Reshaping a minibinder for a LacI family regulator

The surface this binder covers has two neighboring parts: a helix with exposed hydrophobic side chains among polar ones, and a beta strand whose edge offers backbone hydrogen bonds. It belongs to a LacI family DNA-binding transcriptional regulator from Pasteurellaceae.

The target sequence: MANGTSRNRRSSGRVTLADVAKVVGVGQMTVSRALRTPEMVSEPLRKRIEEAIIELGYIPHFSARQLASAESHNLVIVTTSISSTENTLILSALRKSVADSALQMVILIADQESWFQELINHAPQAIVFLNLDCPPNVREWIKNSNIPTVEIGAIKKNRFISVLELIATKQWRK

The starting minibinder, 74 residues long: MDFLDIRIFSSNSSKARDLIFYLIRFMPNYLDEYAEYLREKGVSEEEIRRIISERKVELKRTLKRAFEEARRRS

Folding the sequences together gives this model.
């Protein structure tokens, strides 16, 4: 049987760096460069690479990299601010909730245009949006990458960002 | 302070099971933090118990709804 771990991953059709490169028509190193040092890639090319990453749901494969494989698993918490009392209480509770796991909490402040690229680069095992509505392009990436994601925060419109299937069927258009 | 709400983006991976496990542990940890915050503000223990009890019911309902929505997708 197919309990050979690496064979299962390849036969499952997991999106690779090569798949992104092929869609864009560039070398794999160019895609890697766009993710790690986007300022060294022209803006038009960087945008094309980003669009391919979103459509394919690409997540960096840290198991093939020595430095990246040293990290266990990332729980990335995306928020615009960590100064509110409510956010502090939620963050403290989340930390306690994962304290005896291999997960590392990474807090990502979404106050810069590059925050989505940074989110991708962390190769998150799970994502929490804290008092922040997940933007449409990020939501599409999450759907295509199958990353478990939750939104935690105050209800402002009596609407929930529910299961991704519901969002996709209602109307999700470019 | 508004209602605390939780929404789960479903996934078919074993990592979704791990996220659900952490969310279950999140609720009591959050209620403990909230109770301590109220205590720091000088709220009586009797009033804290009432507020926490009501918040717990709300969180249970929200979490149950979130899990059922995620299950339907898997």
């Amino acid at each position: 049987m197919a309990n050979g771990t690496s064979r299962n991953r390849r036969s499952s059709g997991r999106v690779t760096l090569a798949d992104v490169a092929k869609v864009v028509g560039v070398g794999q190193m160019t895609v890697s460069r766009a993710l790690r040092t986007p300022e060294m890639v022209s803006e038009p090319l960087r945008k094309r690479i980003e669009e391919a990453i979103i459509e394919l749901g690409y997540i960096p494969h840290f198991s093939a990299r020595q430095l990246a494989s040293a990290e266990s698993h990332n729980l990335v918490i995306v928020t615009t601010s960590i100064s509110s009392t409510e956010n502090t209480l939620i963050l403290s509770a989340l930390r306690k909730s994962v304290a005896d796991s291999a997960l590392q909490m990474v807090i990502l402040i979404a106050d810069q245009e590059s925050w989505f690229q940074e989110l991708i680069n962390h190769a998150p095992q799970a994502i929490v949006f804290l008092n922040l509505d997940c933007p449409p392009n990020v939501r599409e990436w999450i759907k295509n990458s199958n990353i478990p994601t939750v939104e935690i925060g105050a209800i402002k419109k009596n609407r929930f960002i529910s299961v991704l299937e519901l969002i996709a069927t209602k109307q999700w258009r470019k | 302070m508004d209602f605390l709400d939780i929404r789960i983006f479903s996934s078919n991976s074993s990592k979704a099971r791990d996220l659900i496990f952490y969310l279950i542990r999140f609720m009591p940890n959050y209620l403990d933090e909230y109770a301590e915050y109220l205590r720091e503000k000088g709220v009586s223990e009797e009033e804290i118990r009432r507020i926490i009890s009501e918040r717990k019911v709300e969180l249970k309902r929200t979490l149950k709804r979130a899990f059922e929505e995620a299950r339907r997708r898997s």

The binder pairs a short strand with target Thr149 to Gly153 and lays its first helix along target Thr85 to Ser101. Every structure and binding verdict here is computed, and none has been checked by experiment. Each mutant is built from, and compared with, the running best. Residues are the binder's unless marked as the target's.

Q: Arg25, in the first helix, hydrogen-bonds to the backbone of target Ser97 and forms a salt bridge with target Asp100. Does p.Arg25Leu reduce binding?

A: No, predicted binding holds, and the starting design remains the running best. The pose shifts, and Leu25 stays against target Ser97 without the salt bridge, which suggests that this charge pair is dispensable here.

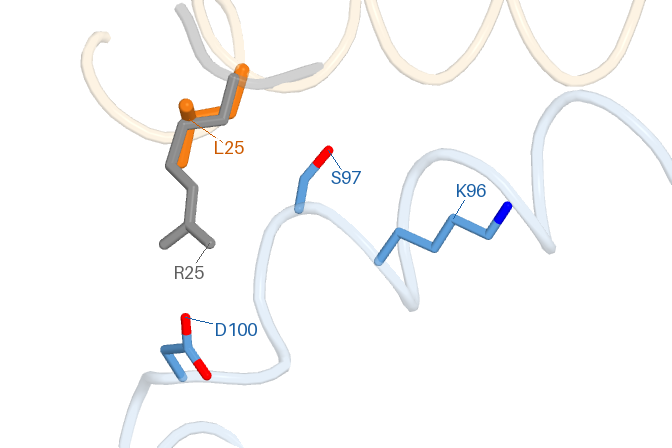
The p.Arg25Leu replacement, with the old side chain gray, the new one orange, and target Lys96, Ser97 and Asp100 blue. These views use one predicted model apiece and draw its polar contacts as dashes; the text counts only contacts that most of the models share.

Q: Ser10, in the loop after the strand, has no lasting contact with the target. What is the call on p.Ser10Phe: keep, cut, or indifferent?

A: Keep; predicted binding improves, making this the running best. Phe10 only grazes target Pro148, so the gain may owe more to an accompanying shift in pose.

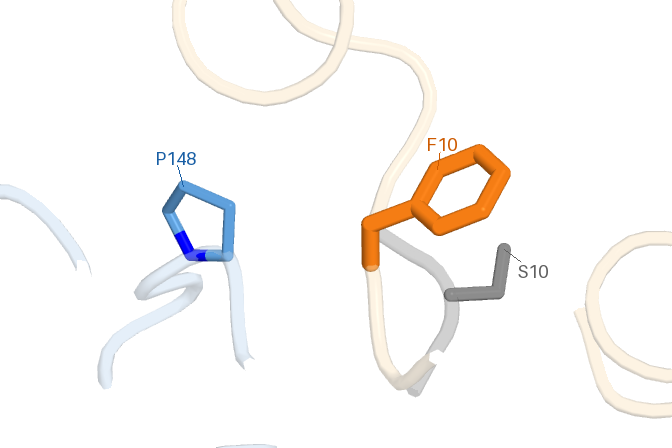
The p.Ser10Phe replacement near target Pro148, with the old binder laid onto the new pose.

Q: Arg7, on the strand, forms salt bridges with target Asp133 and Glu151, while Phe10 grazes target Pro148. What is the verdict on p.Arg7Leu with p.Phe10Leu: tighter, looser, or the same?

A: Looser, by prediction. The mutant cannot be placed reliably on the target, so its contacts are unknown. Losing a positive charge beside two acidic residues is a plausible cause, but the replacements cannot be judged separately.

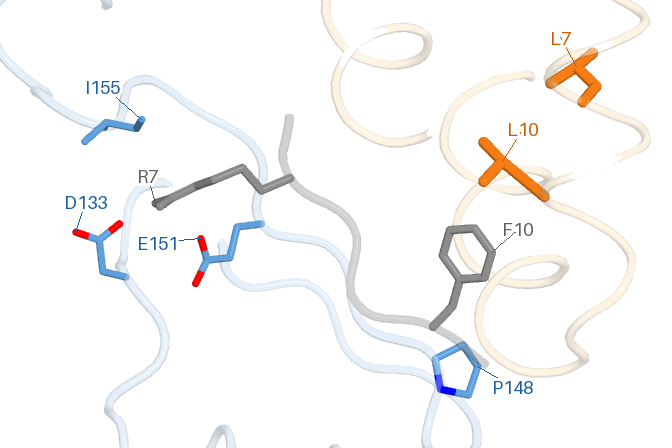
The p.Arg7Leu and p.Phe10Leu mutant laid onto the earlier pose, with target Asp133, Pro148, Glu151 and Ile155.

Q: Asp2, near the chain's start, has no regular partner. Loop residue Phe9 rests against target Arg139, Thr149 and Glu151, and helical Tyr22 against target Val98, Ser101 and Leu103. Would a mutant with p.Asp2Gly, p.Phe9Pro and p.Tyr22Phe lose grip?

A: No, its modelled grip tightens greatly, and all three carry forward. Pro9 touches target Thr149 and Glu151, though the old backbone hydrogen bond to that threonine is gone. Phe22 meets target Leu94, Ser97 and Val98, a largely hydrophobic patch that may suit a ring without a hydroxyl. In the shifted pose, Phe10 reaches target Lys143, Asn12 bonds to target Asn146 and Phe26 meets target Ile152, while Ile8 and Leu19 leave target Val150. No single replacement can claim the gain.

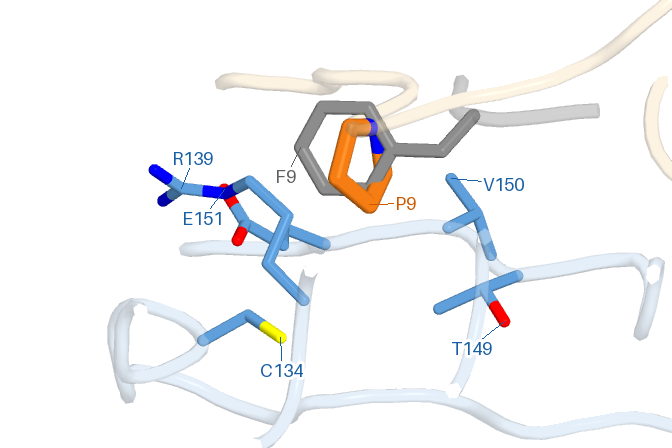
The p.Phe9Pro replacement among target Arg139, Thr149 and Glu151.

Q: Terminal Met1 brushes target Asn158 and Arg159, and Lys15, in the first helix, leans on target Pro148. Does p.Met1Phe with p.Lys15Gln compromise binding?

A: It doesn't; the pair strengthens predicted binding and joins the running best. Phe1 lies against target Thr85, Glu86 and Leu89. Gln15 keeps the proline contact and hydrogen-bonds to target Asn146 and the backbone of target Ile147, while Phe3 gains target Ile161. The ring's packing, the amide's bonds, or both could be responsible.

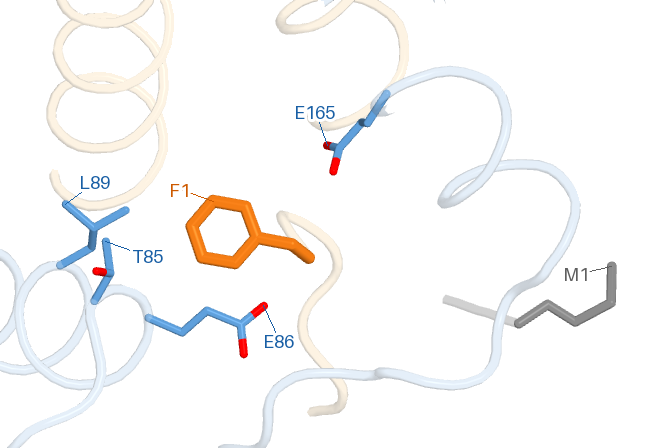
The p.Met1Phe replacement by target Thr85, Glu86 and Leu89, with the old binder laid onto the new pose.

Q: Phe3, just before the strand, covers target Ile155 and Ile161, and Arg25 bonds to the backbone of target Ser97. Do p.Phe3Asp and p.Arg25Leu together reduce binding?

A: Yes, they reduce computed binding. Asp3 gains a backbone hydrogen bond with target Ile155 but loses target Ile161, and Leu25 hardly reaches target Ser97. A carboxylate probably suits the two isoleucines poorly, though either replacement may contribute.

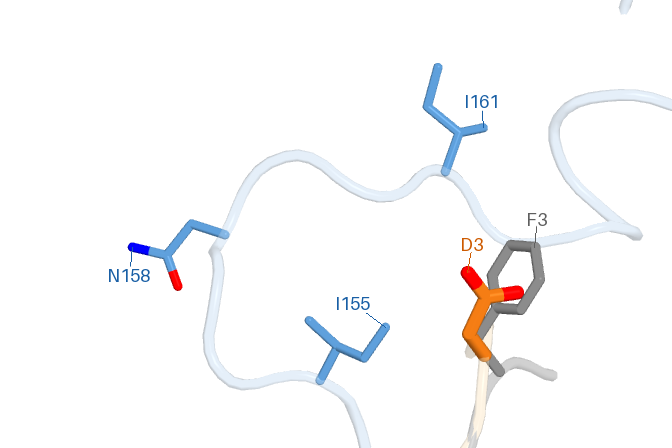
The p.Phe3Asp replacement beside target Ile155, Asn158 and Ile161.

Q: Phe22 sits against target Leu94. Is p.Phe22Gly a keep, a cut, or indifferent?

A: Cut; predicted binding worsens. Gly22 holds no contact, and Phe3 loses target Ile161. Glycine likely leaves the hydrophobic patch uncovered and may also weaken the binder's helix.

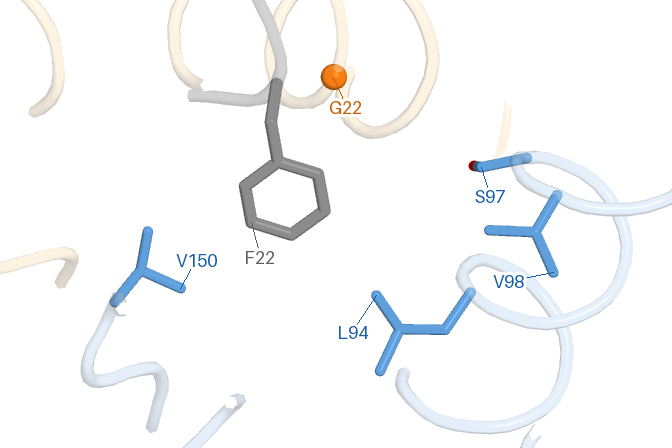
The p.Phe22Gly replacement facing target Leu94, Ser97, Val98 and Val150.

Q: Ser13, early in the first helix, has no stable target contact, while Arg25 bonds to target Ser97. Is binding tighter, looser, or the same with p.Ser13Leu and p.Arg25Leu?

A: Far looser, in the prediction. Leu13 finds no partner, Leu25 just skims target Ser97, the pose shifts, and Asn12 loses its bond to target Asn146. A bulkier residue at position 13 may disturb the adjacent loop, but it is not tested alone.

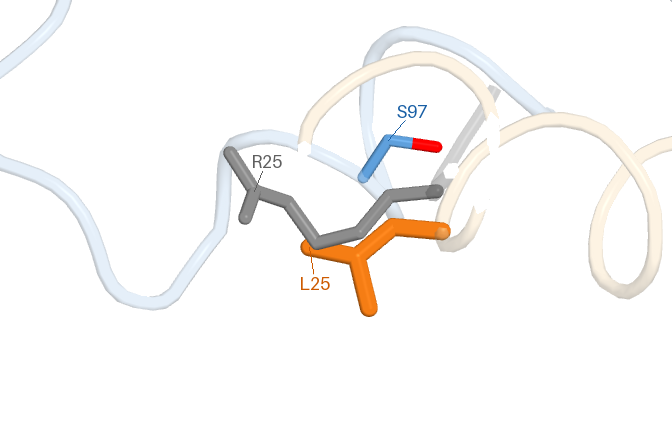
The p.Arg25Leu replacement next to target Ser97.

Q: Lys41, late in the first helix, lightly touches target Trp172. Would a p.Lys41Gln mutant lose grip?

A: No, its expected grip stays about the same, and the running best is unchanged. Gln41 makes no lasting contact, so this position looks peripheral. Phe3 loses target Ile161 here too, a hint that this loss alone need not be costly.

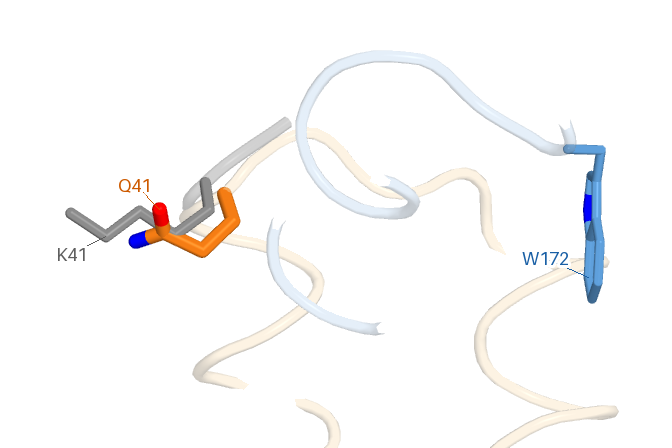
The p.Lys41Gln replacement near target Trp172.

Q: Phe3 covers target Ile155 and Ile161, and loop residue Asn12 hydrogen-bonds to target Asn146. Does p.Phe3Asp with p.Asn12Arg compromise binding?

A: Yes, modelled binding is compromised. Arg12 preserves the hydrogen bond, while Asp3 again bonds to the backbone of target Ile155 and loses target Ile161. Reduced hydrophobic cover would fit both Asp3 mutants, although neither isolates it.

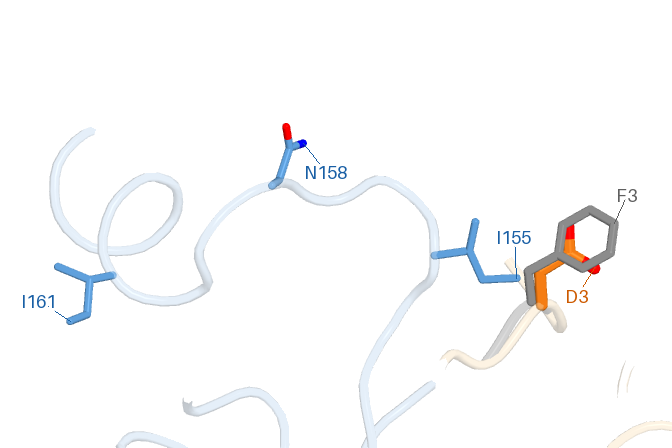
The p.Phe3Asp replacement with target Ile155, Asn158 and Ile161.

Q: Neither Ala16, in the first helix, nor Thr62, in the second, consistently touches the target. Do p.Ala16Leu and p.Thr62Ser reduce binding?

A: Yes, predicted binding falls. Neither new residue engages the target, yet Gln15 loses a hydrogen bond to target Asn146 and Phe3 leaves target Ile161. The effect seems indirect, perhaps through the binder's own packing.

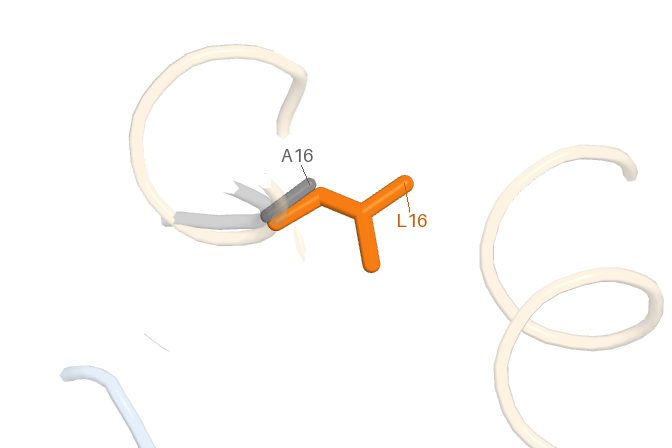
The p.Ala16Leu replacement, with no target residue close enough to draw.

Q: Phe1 lies against target Thr85, Glu86 and Leu89. What is the call on p.Phe1Tyr: keep, cut, or indifferent?

A: Cut; computed binding worsens. Tyr1 retains only a glancing contact with target Glu86, and Phe3 loses target Ile161. The added hydroxyl is probably hard to accommodate where the plain ring sits.

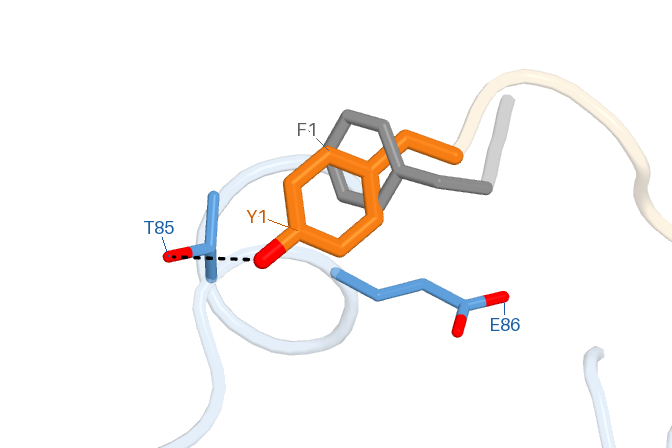
The p.Phe1Tyr replacement by target Thr85 and Glu86, with the old binder laid onto the new pose.

Q: Phe10 leans on target Lys143, Asn12 bonds to target Asn146, and Phe22 meets target Leu94. What is the verdict on p.Phe10Asn, p.Asn12Glu and p.Phe22Arg together: tighter, looser, or the same?

A: Much looser, as modelled. Asn10 brushes target Asn146, Glu12 has no partner, and Arg22 turns to target Ser101 and a salt bridge with target Asp100. The pose shifts, bringing Arg7 near the like-charged target Arg139 and taking Phe1 off target Thr85 and Leu4 off target Ile90. The new contacts apparently cannot repay the lost packing.

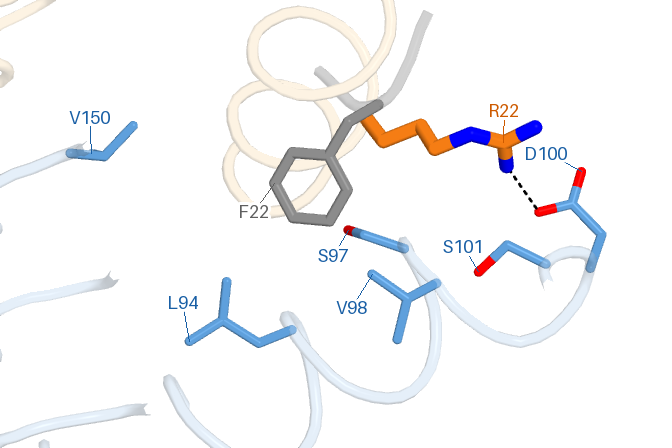
The p.Phe22Arg replacement among target Leu94, Asp100 and Ser101.

Q: Arg25 bonds to the backbone of target Ser97, while Val57, in the second helix, has no regular target contact. Would a mutant with p.Arg25Leu and p.Val57Ala lose grip?

A: Yes, its predicted grip loosens. Leu25 only skims target Ser97, and Ala57 stays off the interface. Leucine at position 25 is tolerated in the starting design, so either arginine matters more in the present pose or alanine costs something within the binder. The contacts do not settle which.

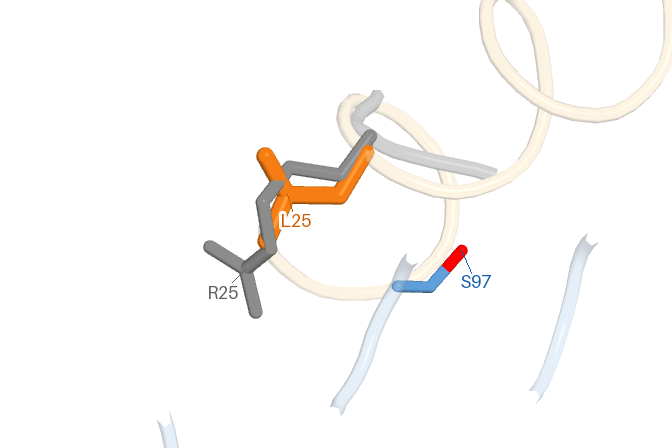
The p.Arg25Leu replacement opposite target Ser97.

Q: Asn12 bonds to target Asn146, and Arg17, in the first helix, has no lasting partner on the target. Does p.Asn12Arg with p.Arg17Pro compromise binding?

A: Yes, binding is predicted to suffer. Arg12 keeps the bond, Pro17 adds no contact, and Phe3 loses target Ile161. Proline may distort the helix, but both Arg12 mutants fare worse, so arginine could share the blame.

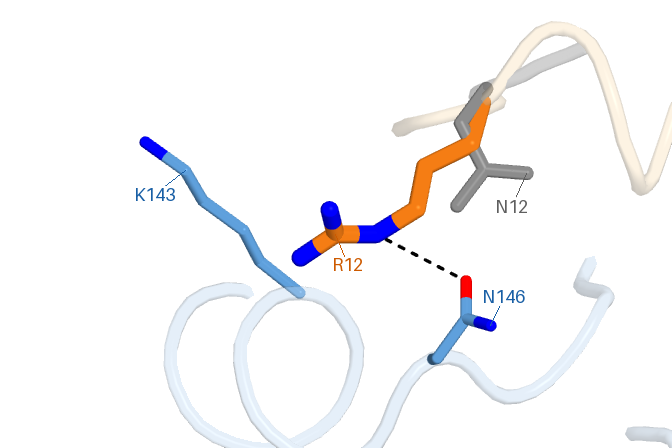
The p.Asn12Arg replacement near target Lys143 and Asn146.

The overall best carries p.Met1Phe, p.Asp2Gly, p.Phe9Pro, p.Ser10Phe, p.Lys15Gln and p.Tyr22Phe. Its predicted binding is far better than the starting design's, and its interface is modelled with confidence.

Its sequence: FGFLDIRIPFSNSSQARDLIFFLIRFMPNYLDEYAEYLREKGVSEEEIRRIISERKVELKRTLKRAFEEARRRS

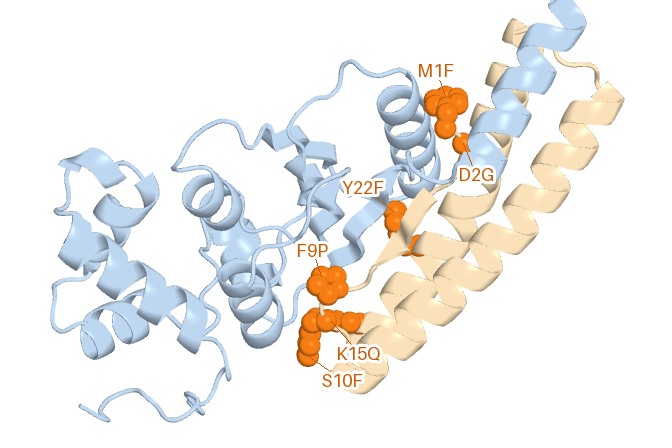
The whole final complex, with the target pale blue, the binder pale orange, and side chains that differ from the start as orange spheres.

Along the target's helix, the predictions favor plain aromatic rings: Phe1 by target Leu89 and Phe22 on target Leu94. Leu4, Phe26, Tyr30 and Tyr37 extend that cover, and Glu33 pairs with target Lys96, although none of these is varied. Along the target's strand, they favor backbone pairing through Asp5 and Arg7, a positive charge at position 7 for target Asp133 and Glu151, and rings at positions 3 and 10. The amides of Asn12 and Gln15 suit the loop around target Asn146, though many of these preferences rest on combined replacements.

The predictions argue against tyrosine at position 1 and glycine at position 22. Less directly, they discourage aspartate at position 3, trading hydrophobic packing for a salt bridge, and adding bulk or proline early in the first helix, even at positions that do not touch the target.